# Reshaping a minibinder for bacterial S-adenosylmethionine decarboxylase

The surface this binder covers on the S-adenosylmethionine decarboxylase proenzyme is a sheet of β-strands and its adjoining loops, where hydrophobic side chains alternate with histidines and threonines. The 82-residue minibinder lays its first and third helices across it. All structures and binding effects here are computed, not measured.

Target: MTDRSHPPRPAGIVTAAHAQTPPPPPSRGSLSLVLGRHLLVDFTGCAPALLDDLEHVRVSLLEAVRRSGATIITHVFHQFSPQGITGVVVIAESHVAIHTWPEHGYAAVDIFTCSPTIRPEPVQECLREAFAAEQSHVALVERGI

Starting binder: GNEELLDKFEKVFITLAEYRTRKDGSPEMRQAARDYLARIAAARREARENGLSSREIIRLFFELLRDIFLEFRRIAARRRRQ

Predicted structure:
Amino acid sequence: MTDRSHPPRPAGIVTAAHAQTPPPPPSRGSLSLVLGRHLLVDFTGCAPALLDDLEHVRVSLLEAVRRSGATIITHVFHQFSPQGITGVVVIAESHVAIHTWPEHGYAAVDIFTCSPTIRPEPVQECLREAFAAEQSHVALVERGI
Amino acid sequence: GNEELLDKFEKVFITLAEYRTRKDGSPEMRQAARDYLARIAAARREARENGLSSREIIRLFFELLRDIFLEFRRIAARRRRQ
Repeated sequence: MTDRSHPPRPAGIVTAAHAQTPPPPPSRGSLSLVLGRHLLVDFTGCAPALLDDLEHVRVSLLEAVRRSGATIITHVFHQFSPQGITGVVVIAESHVAIHTWPEHGYAAVDIFTCSPTIRPEPVQECLREAFAAEQSHVALVERGI
Repeated sequence: GNEELLDKFEKVFITLAEYRTRKDGSPEMRQAARDYLARIAAARREARENGLSSREIIRLFFELLRDIFLEFRRIAARRRRQ
């Protein structure tokens, strides 16, 4: 309930993501059973117009997810007024969420997966290009018992 | 509007429930799918009754989506231990 794992604060708050991939956040101790993983991918310095183009965001995320090795089941995308997009792609092993803040040139992607075989690199590369991002950053959070 | 968004999310969960119970037809998985579809219906009523914004609706349904995948995984893990 308190796990708001996914949209980080706007770009003016955290600059450490530029040009670096920090280590994943620590899991809550030693888990005896990992049930799922959040692969959090942040994009900063994005072109605002690309982050507020609903069709572009939808097509770009679907392609990135396809390249990550996931099987897509369905998806939903919604554009807010005055700007910003949220979407979810439901995959066989869980889902991928995206939130964009065109006003901050920032996009946050959360790959929540129960499969260790889903790779974040295609999502980073695909969306970095699609959003003209200056930087991207990946973190890992484990969920389980 | 918000009614269309609620319709889209409900369809997402129905599609997901059908997919998962086809892949794993165990009684436990079928019951989990039914329980989560009931929770989706309740969340939809809450959204209407409380006049939730589109952002609040999306947050609510993302939380439910995360919860259902964790429960599906938990069910699978229990059966492997048997």

Every swap is in the binder, and each design is built from, and compared with, the best design so far.

## R55→W and R66→T

On helix 3, R55 rests on target F80, while R66 touches target F112 near the like-charged R143. With both swaps, the binder's predicted hold is about unchanged, and neither is kept. W55 adds target H99 and T66 removes the charge pairing, without evident net benefit.

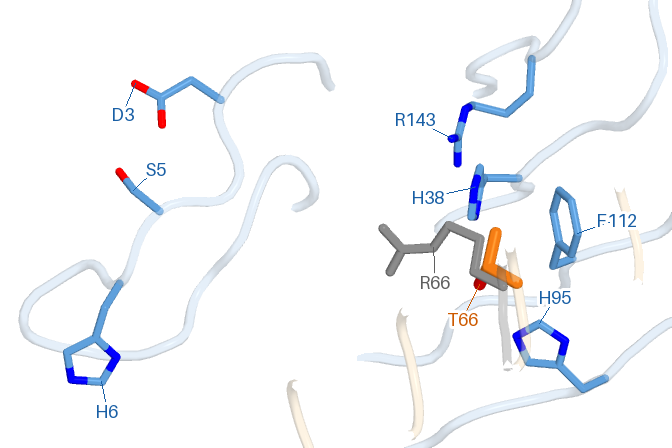
R66→T near target F112 and R143, with the old side chain gray, the new one orange and target residues blue. These views use one predicted model apiece and draw its polar contacts as dashes; the description keeps to bonds found in a majority of the models.

## L16→M, R55→K and F62→L

L16 grazes target I73 and V90, R55 meets F80, and F62 spreads over T86, V88, A97 and H99. Once these swaps are introduced, the modelled interaction stays much the same, so none is retained. M16 settles on target V90, K55 keeps F80, and L62 keeps only V88. The ring at 62 may be dispensable, or its loss offset.

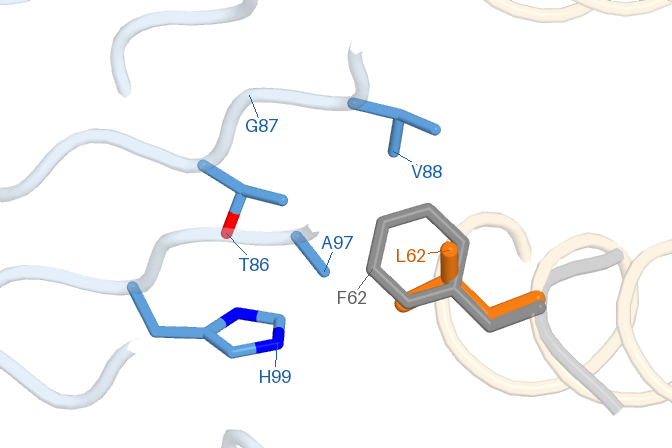
F62→L beside target T86, V88, A97 and H99.

## Y19→V and L70→I

Y19 lies against target I73 and A92, and L70 against target L35 and F112. These swaps likely disfavor complex formation and are dropped. V19 loses target A92 and I70 loses L35, suggesting that β-branched replacements lack the reach or shape needed.

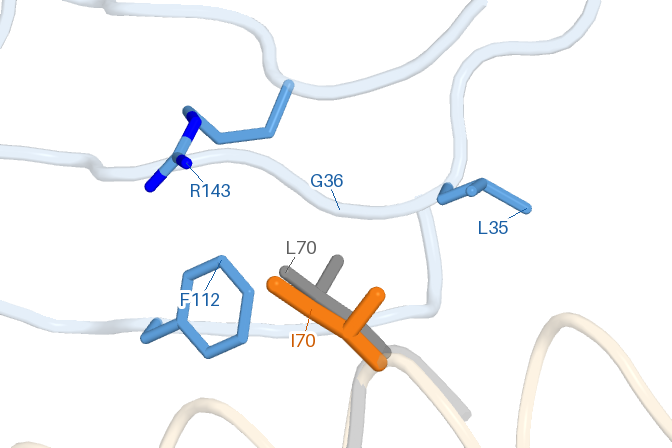
L70→I near target L35 and F112.

## R55→E, F62→E and R73→V

R55 touches target F80, F62 the patch around V88, and R73 both L35 and C114. The combination appears unfavorable to predicted binding and is set aside. E55 keeps target F80 and E62 hydrogen-bonds to H99, but binder positions 70, 73 and 74 all leave target L35. Uncovering that leucine may outweigh the new bond.

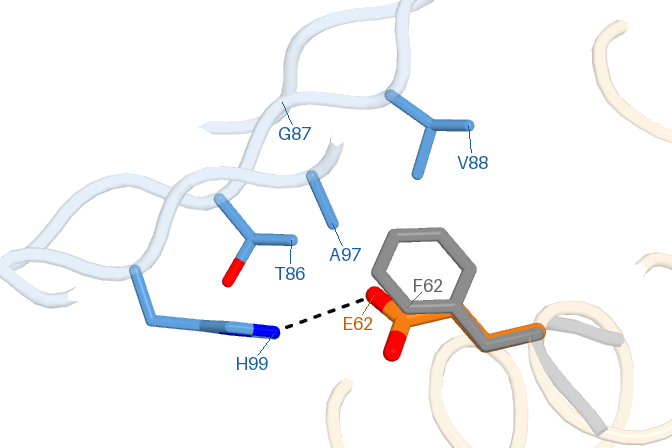
F62→E beside target V88 and H99.

## L16→M and I58→Y

L16 only brushes target I73 and V90, whereas I58 sits among H78, F80 and T86. With these swaps, the computed hold loosens, and both are discarded. M16 reaches target V90, and Y58 hydrogen-bonds to T86 and the G87 backbone. However, Y58 leaves H78 and F80, and helix 3 loses packing on target F112 and L35. The bulky ring may displace the helix.

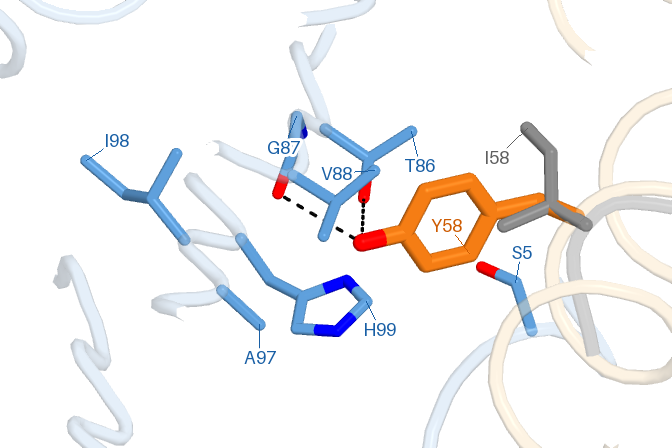
I58→Y near target T86, G87 and H99.

## R20→M, F62→E, E63→D and F69→Q

R20 and E63 have no lasting partners. F62 covers the patch around target V88, and F69 lies on V90, E93 and S94. Once all four swaps are introduced, the predicted interaction strengthens, giving a new best design so far.

Q69 hydrogen-bonds to target H95 and the backbone of A92 and S94. Its amide can donate and accept hydrogen bonds, which plausibly suits this loop better than a phenyl ring. E62 bonds to target H99, binder M20 and L16 pack on A92, and D63 stays free. The credit cannot be divided among the swaps.

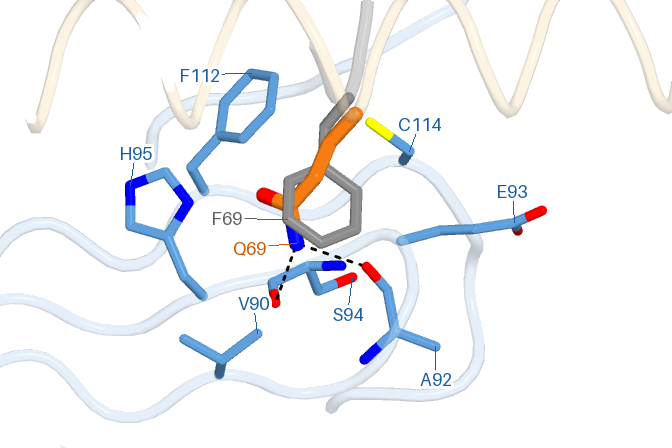
F69→Q beside target A92, E93, S94 and H95.

## R55→I, R66→A, Q69→G and F72→Y

R55 touches target F80, R66 now meets H38 and F112, Q69 holds its hydrogen bonds, and F72 skims E93. These swaps likely disfavor complex formation and are not kept. I55 gains contacts around target P7, A66 retains F112, and Y72 has no steady partner. G69 loses the hydrogen bonds and may destabilize the helix, making it a plausible cause.

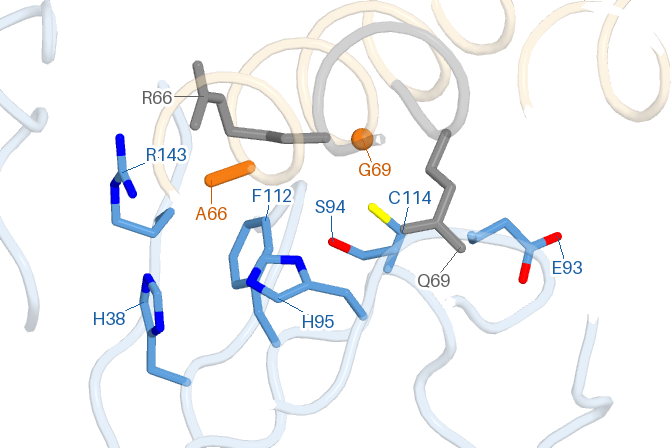
Q69→G and R66→A near target S94, H95 and F112.

## K8→M and Y19→L

On helix 1, K8 packs on target V76 and hydrogen-bonds to the F77 backbone, while Y19 covers I73 and A92. The pair seems strongly unfavorable to predicted binding and is dropped. Both replacements keep their packing partners, but methionine cannot make lysine's bond. Binder V12, T15 and L16 also lose contacts, suggesting that the helix slips.

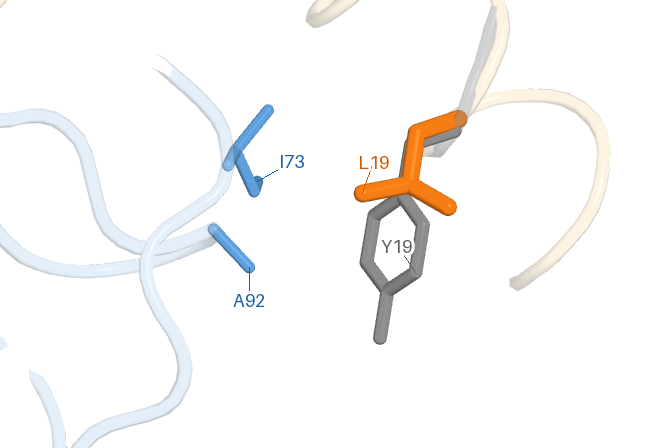
Y19→L near target I73 and A92, with the old binder laid onto the new pose.

## F9→E, E62→I and D67→Y

F9 packs on target V76 and V88, E62 touches V88 and bonds to H99, and D67 is free. With these swaps, the modelled hold loosens sharply, and none survives. E9 loses both valines, I62 loses the hydrogen bond, and Y67 finds no partner. Placing a charge at that hydrophobic patch is probably costly.

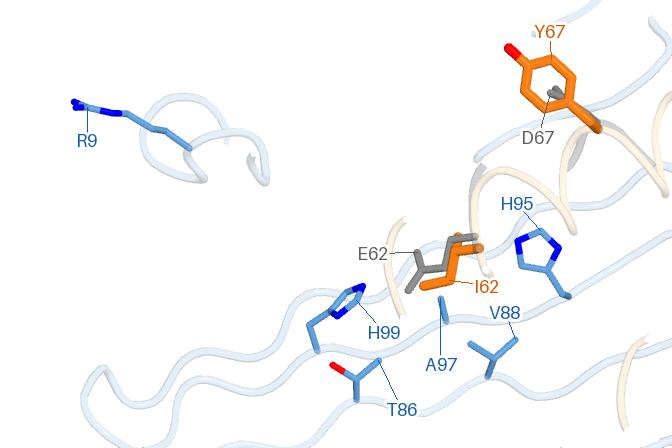
E62→I and D67→Y, with target V88, A97 and H99.

## V12→I, R66→F and L70→T

V12 touches target T74 and V76, R66 meets H38 and F112, and L70 covers L35 and F112. Once these swaps are introduced, the predicted interaction weakens, so they are discarded. I12 adds target H75 and F66 trades H38 for H95, but T70 loses both partners. Threonine is probably too short and polar here.

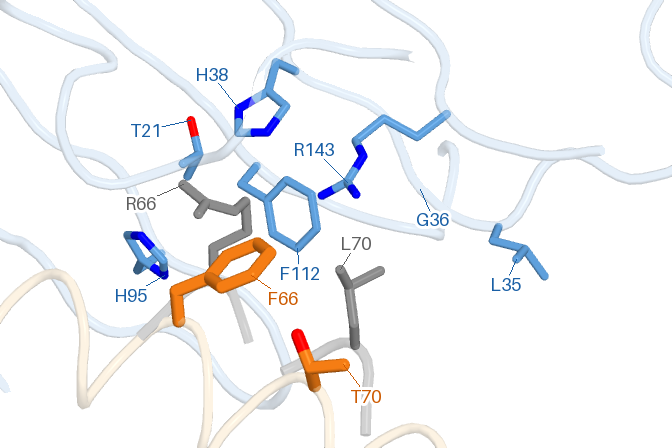
R66→F and L70→T near target L35, H95 and F112.

## S53→T and R55→W

S53, in the loop before helix 3, has no steady partner, and R55 rests on target F80. These swaps likely favor complex formation and are carried forward. T53 touches target S5, and W55 spreads across P7, F80, H99 and W101, a ring-rich site that should suit an indole. Tryptophan brought no net gain earlier alongside R66→T, so its value may depend on context.

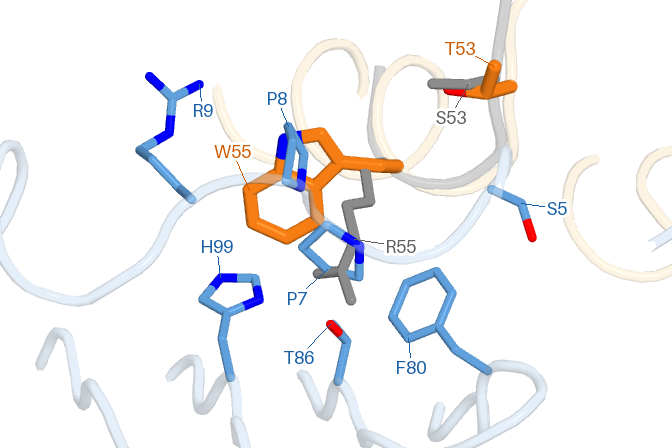
R55→W and S53→T near target S5, P7, F80 and H99.

## V12→L and S54→E

V12 contacts target T74 and V76, and S54 contacts F80. The pair appears favorable to predicted binding and joins the best design so far. L12 extends to target H75 and V90, while E54 reaches S5 and hydrogen-bonds to H78. Both longer side chains seem to bridge gaps their predecessors left open.

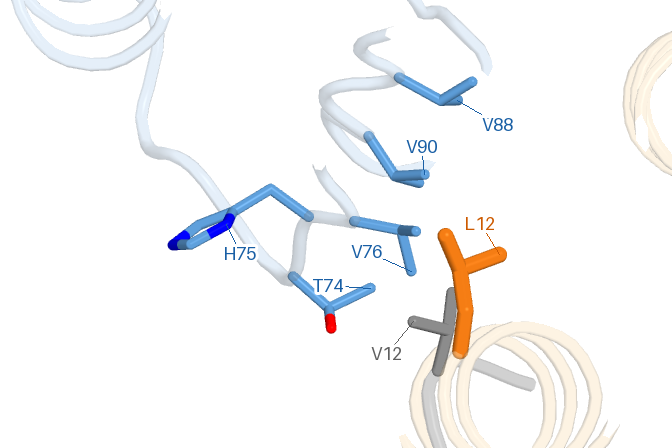
V12→L beside target T74, H75, V76 and V90.

## I58→A, R66→T and F72→M

I58 packs on target F80 and T86, R66 meets H38 and F112, and F72 grazes E93. With these swaps, the predicted hold loosens greatly, and they are dropped. The binder cannot be placed reliably, so its new contacts are unknown. Since T66 was tolerated earlier, a cavity left by A58 is a reasonable suspect, though M72 may contribute.

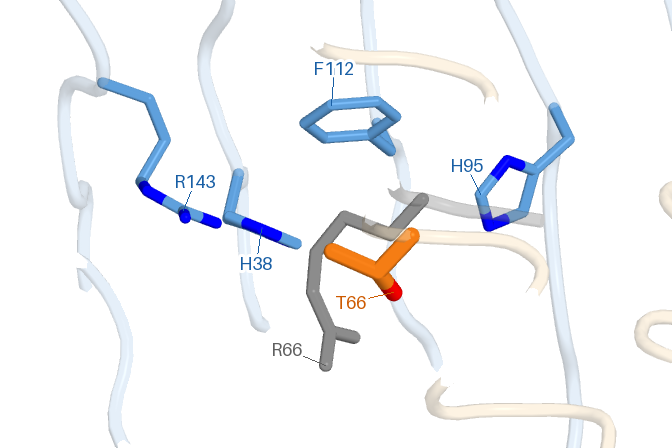
R66→T near target H38, F112 and R143, with the variant laid onto the earlier design's pose.

## E54→S, R66→W and R80→W

E54 bonds to target H78, R66 touches H38 and F112, and R80 is free. Once these swaps are introduced, the computed interaction weakens, and none is retained. S54 keeps only target F80, W66 meets H95 and F112, and W80 finds no partner. Helix 1 also loses target A92 and E93, which may compound the missing hydrogen bond.

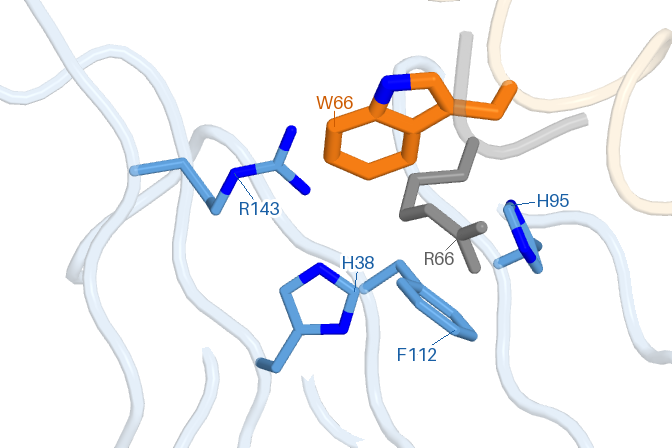
R66→W near target H95 and F112.

## E54→L and D63→S

E54 touches target S5 and F80 besides bonding to H78, and D63 has no stable contact. These swaps likely disfavor complex formation and are set aside. S63 stays free, while L54 keeps target S5 and F80 but loses H78, and binder W55 leaves F80. Packing alone apparently does not replace glutamate's hydrogen bond.

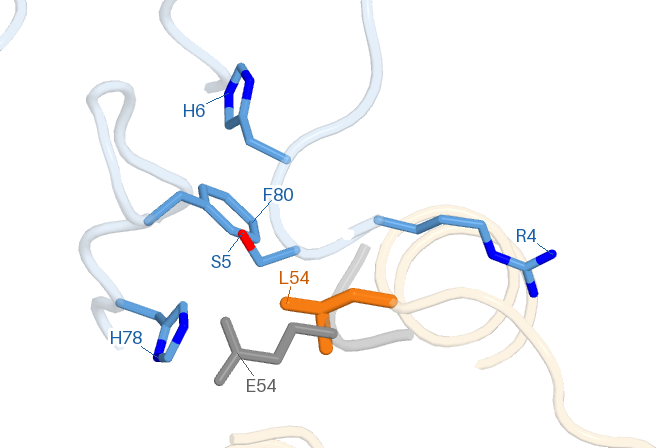
E54→L beside target S5, H78 and F80.

## R59→T, R66→T and R73→A

R59 bonds to the backbone of target A17. R66 touches target H38 and F112 near R143, and R73 packs on L35 and C114, bonding to the latter's backbone. The combination seems favorable to predicted binding and is carried forward.

T59 has no steady partner, T66 keeps target F112, and A73 keeps L35 and C114. Binder K23 gains a salt bridge to target E93, although binder E62 now lies near the like-charged D110. Shedding positive charge near target R143 may help, but earlier designs that did so did not improve, so the contacts explain this only partly.

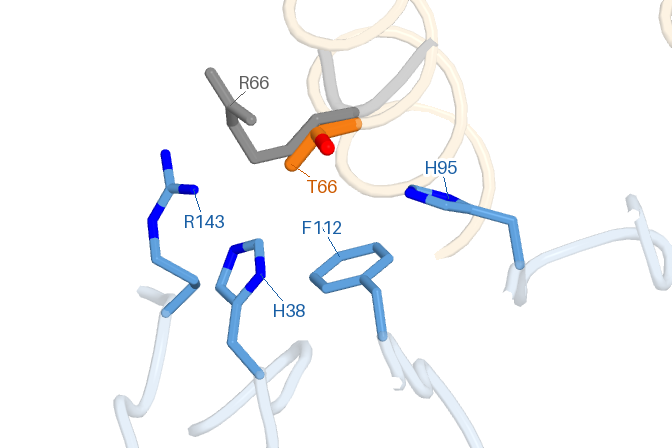
R66→T near target H38, F112 and R143.

## G1→W, N2→R, Y19→T and M20→A

G1 and N2 make no lasting contacts, Y19 covers target I73 and A92, and M20 covers A92 and E93. With these swaps, the predicted hold loosens, and they are dropped. W1, R2 and A20 have no partners, T19 keeps only target I73, and binder L16 loses V90 and A92. The shorter side chains probably leave this loop uncovered.

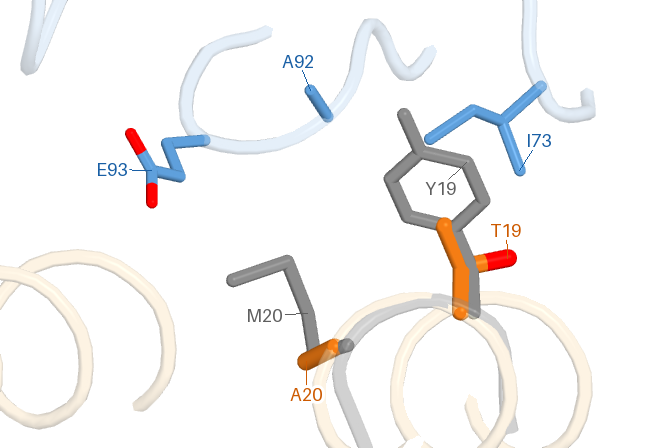
Y19→T and M20→A near target I73, A92 and E93.

## What this target wants from a binder

The best design overall is predicted, with a confidently modelled interface, to bind far better than the start. It carries V12→L, R20→M, S53→T, S54→E, R55→W, R59→T, F62→E, E63→D, R66→T, F69→Q and R73→A.

Final binder: GNEELLDKFEKLFITLAEYMTRKDGSPEMRQAARDYLARIAAARREARENGLTEWEIITLFEDLLTDIQLEFARIAARRRRQ

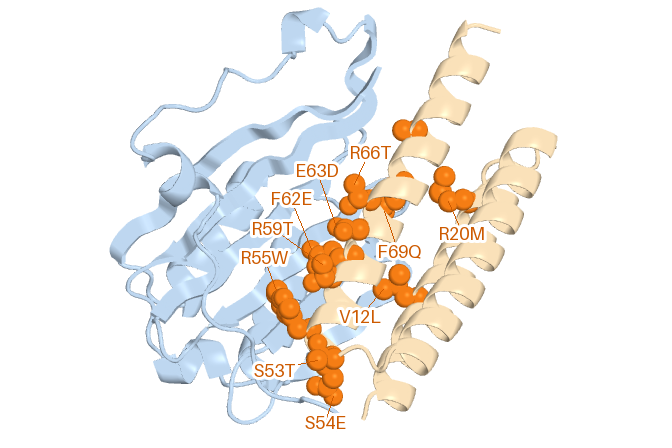
The final complex, with the target pale blue, the binder pale orange and side chains that differ from the start as orange spheres.

Because swaps came in groups, preferences at single positions remain inferences. On helix 1, the predictions favor F9 and L12 over the target's valines, and long or aromatic side chains at 16, 19 and 20 around target A92. K8 bonds to the target's F77 backbone, and K23 pairs with its E93.

On helix 3, they favor hydrophobic packing from W55 near target P7 and W101, I58 on F80 and T86, and L70 on L35 and F112. Small residues suffice at 66 and 73. Polar side chains suit the target's histidines: binder E54 pairs with H78, E62 with H99, and Q69 with H95 and the neighboring backbone.

The predictions argue against a charge at 9, smaller residues at 19, a much larger or smaller residue at 58, β-branching at 70, and giving up the hydrogen bonds at 8, 54 or 69.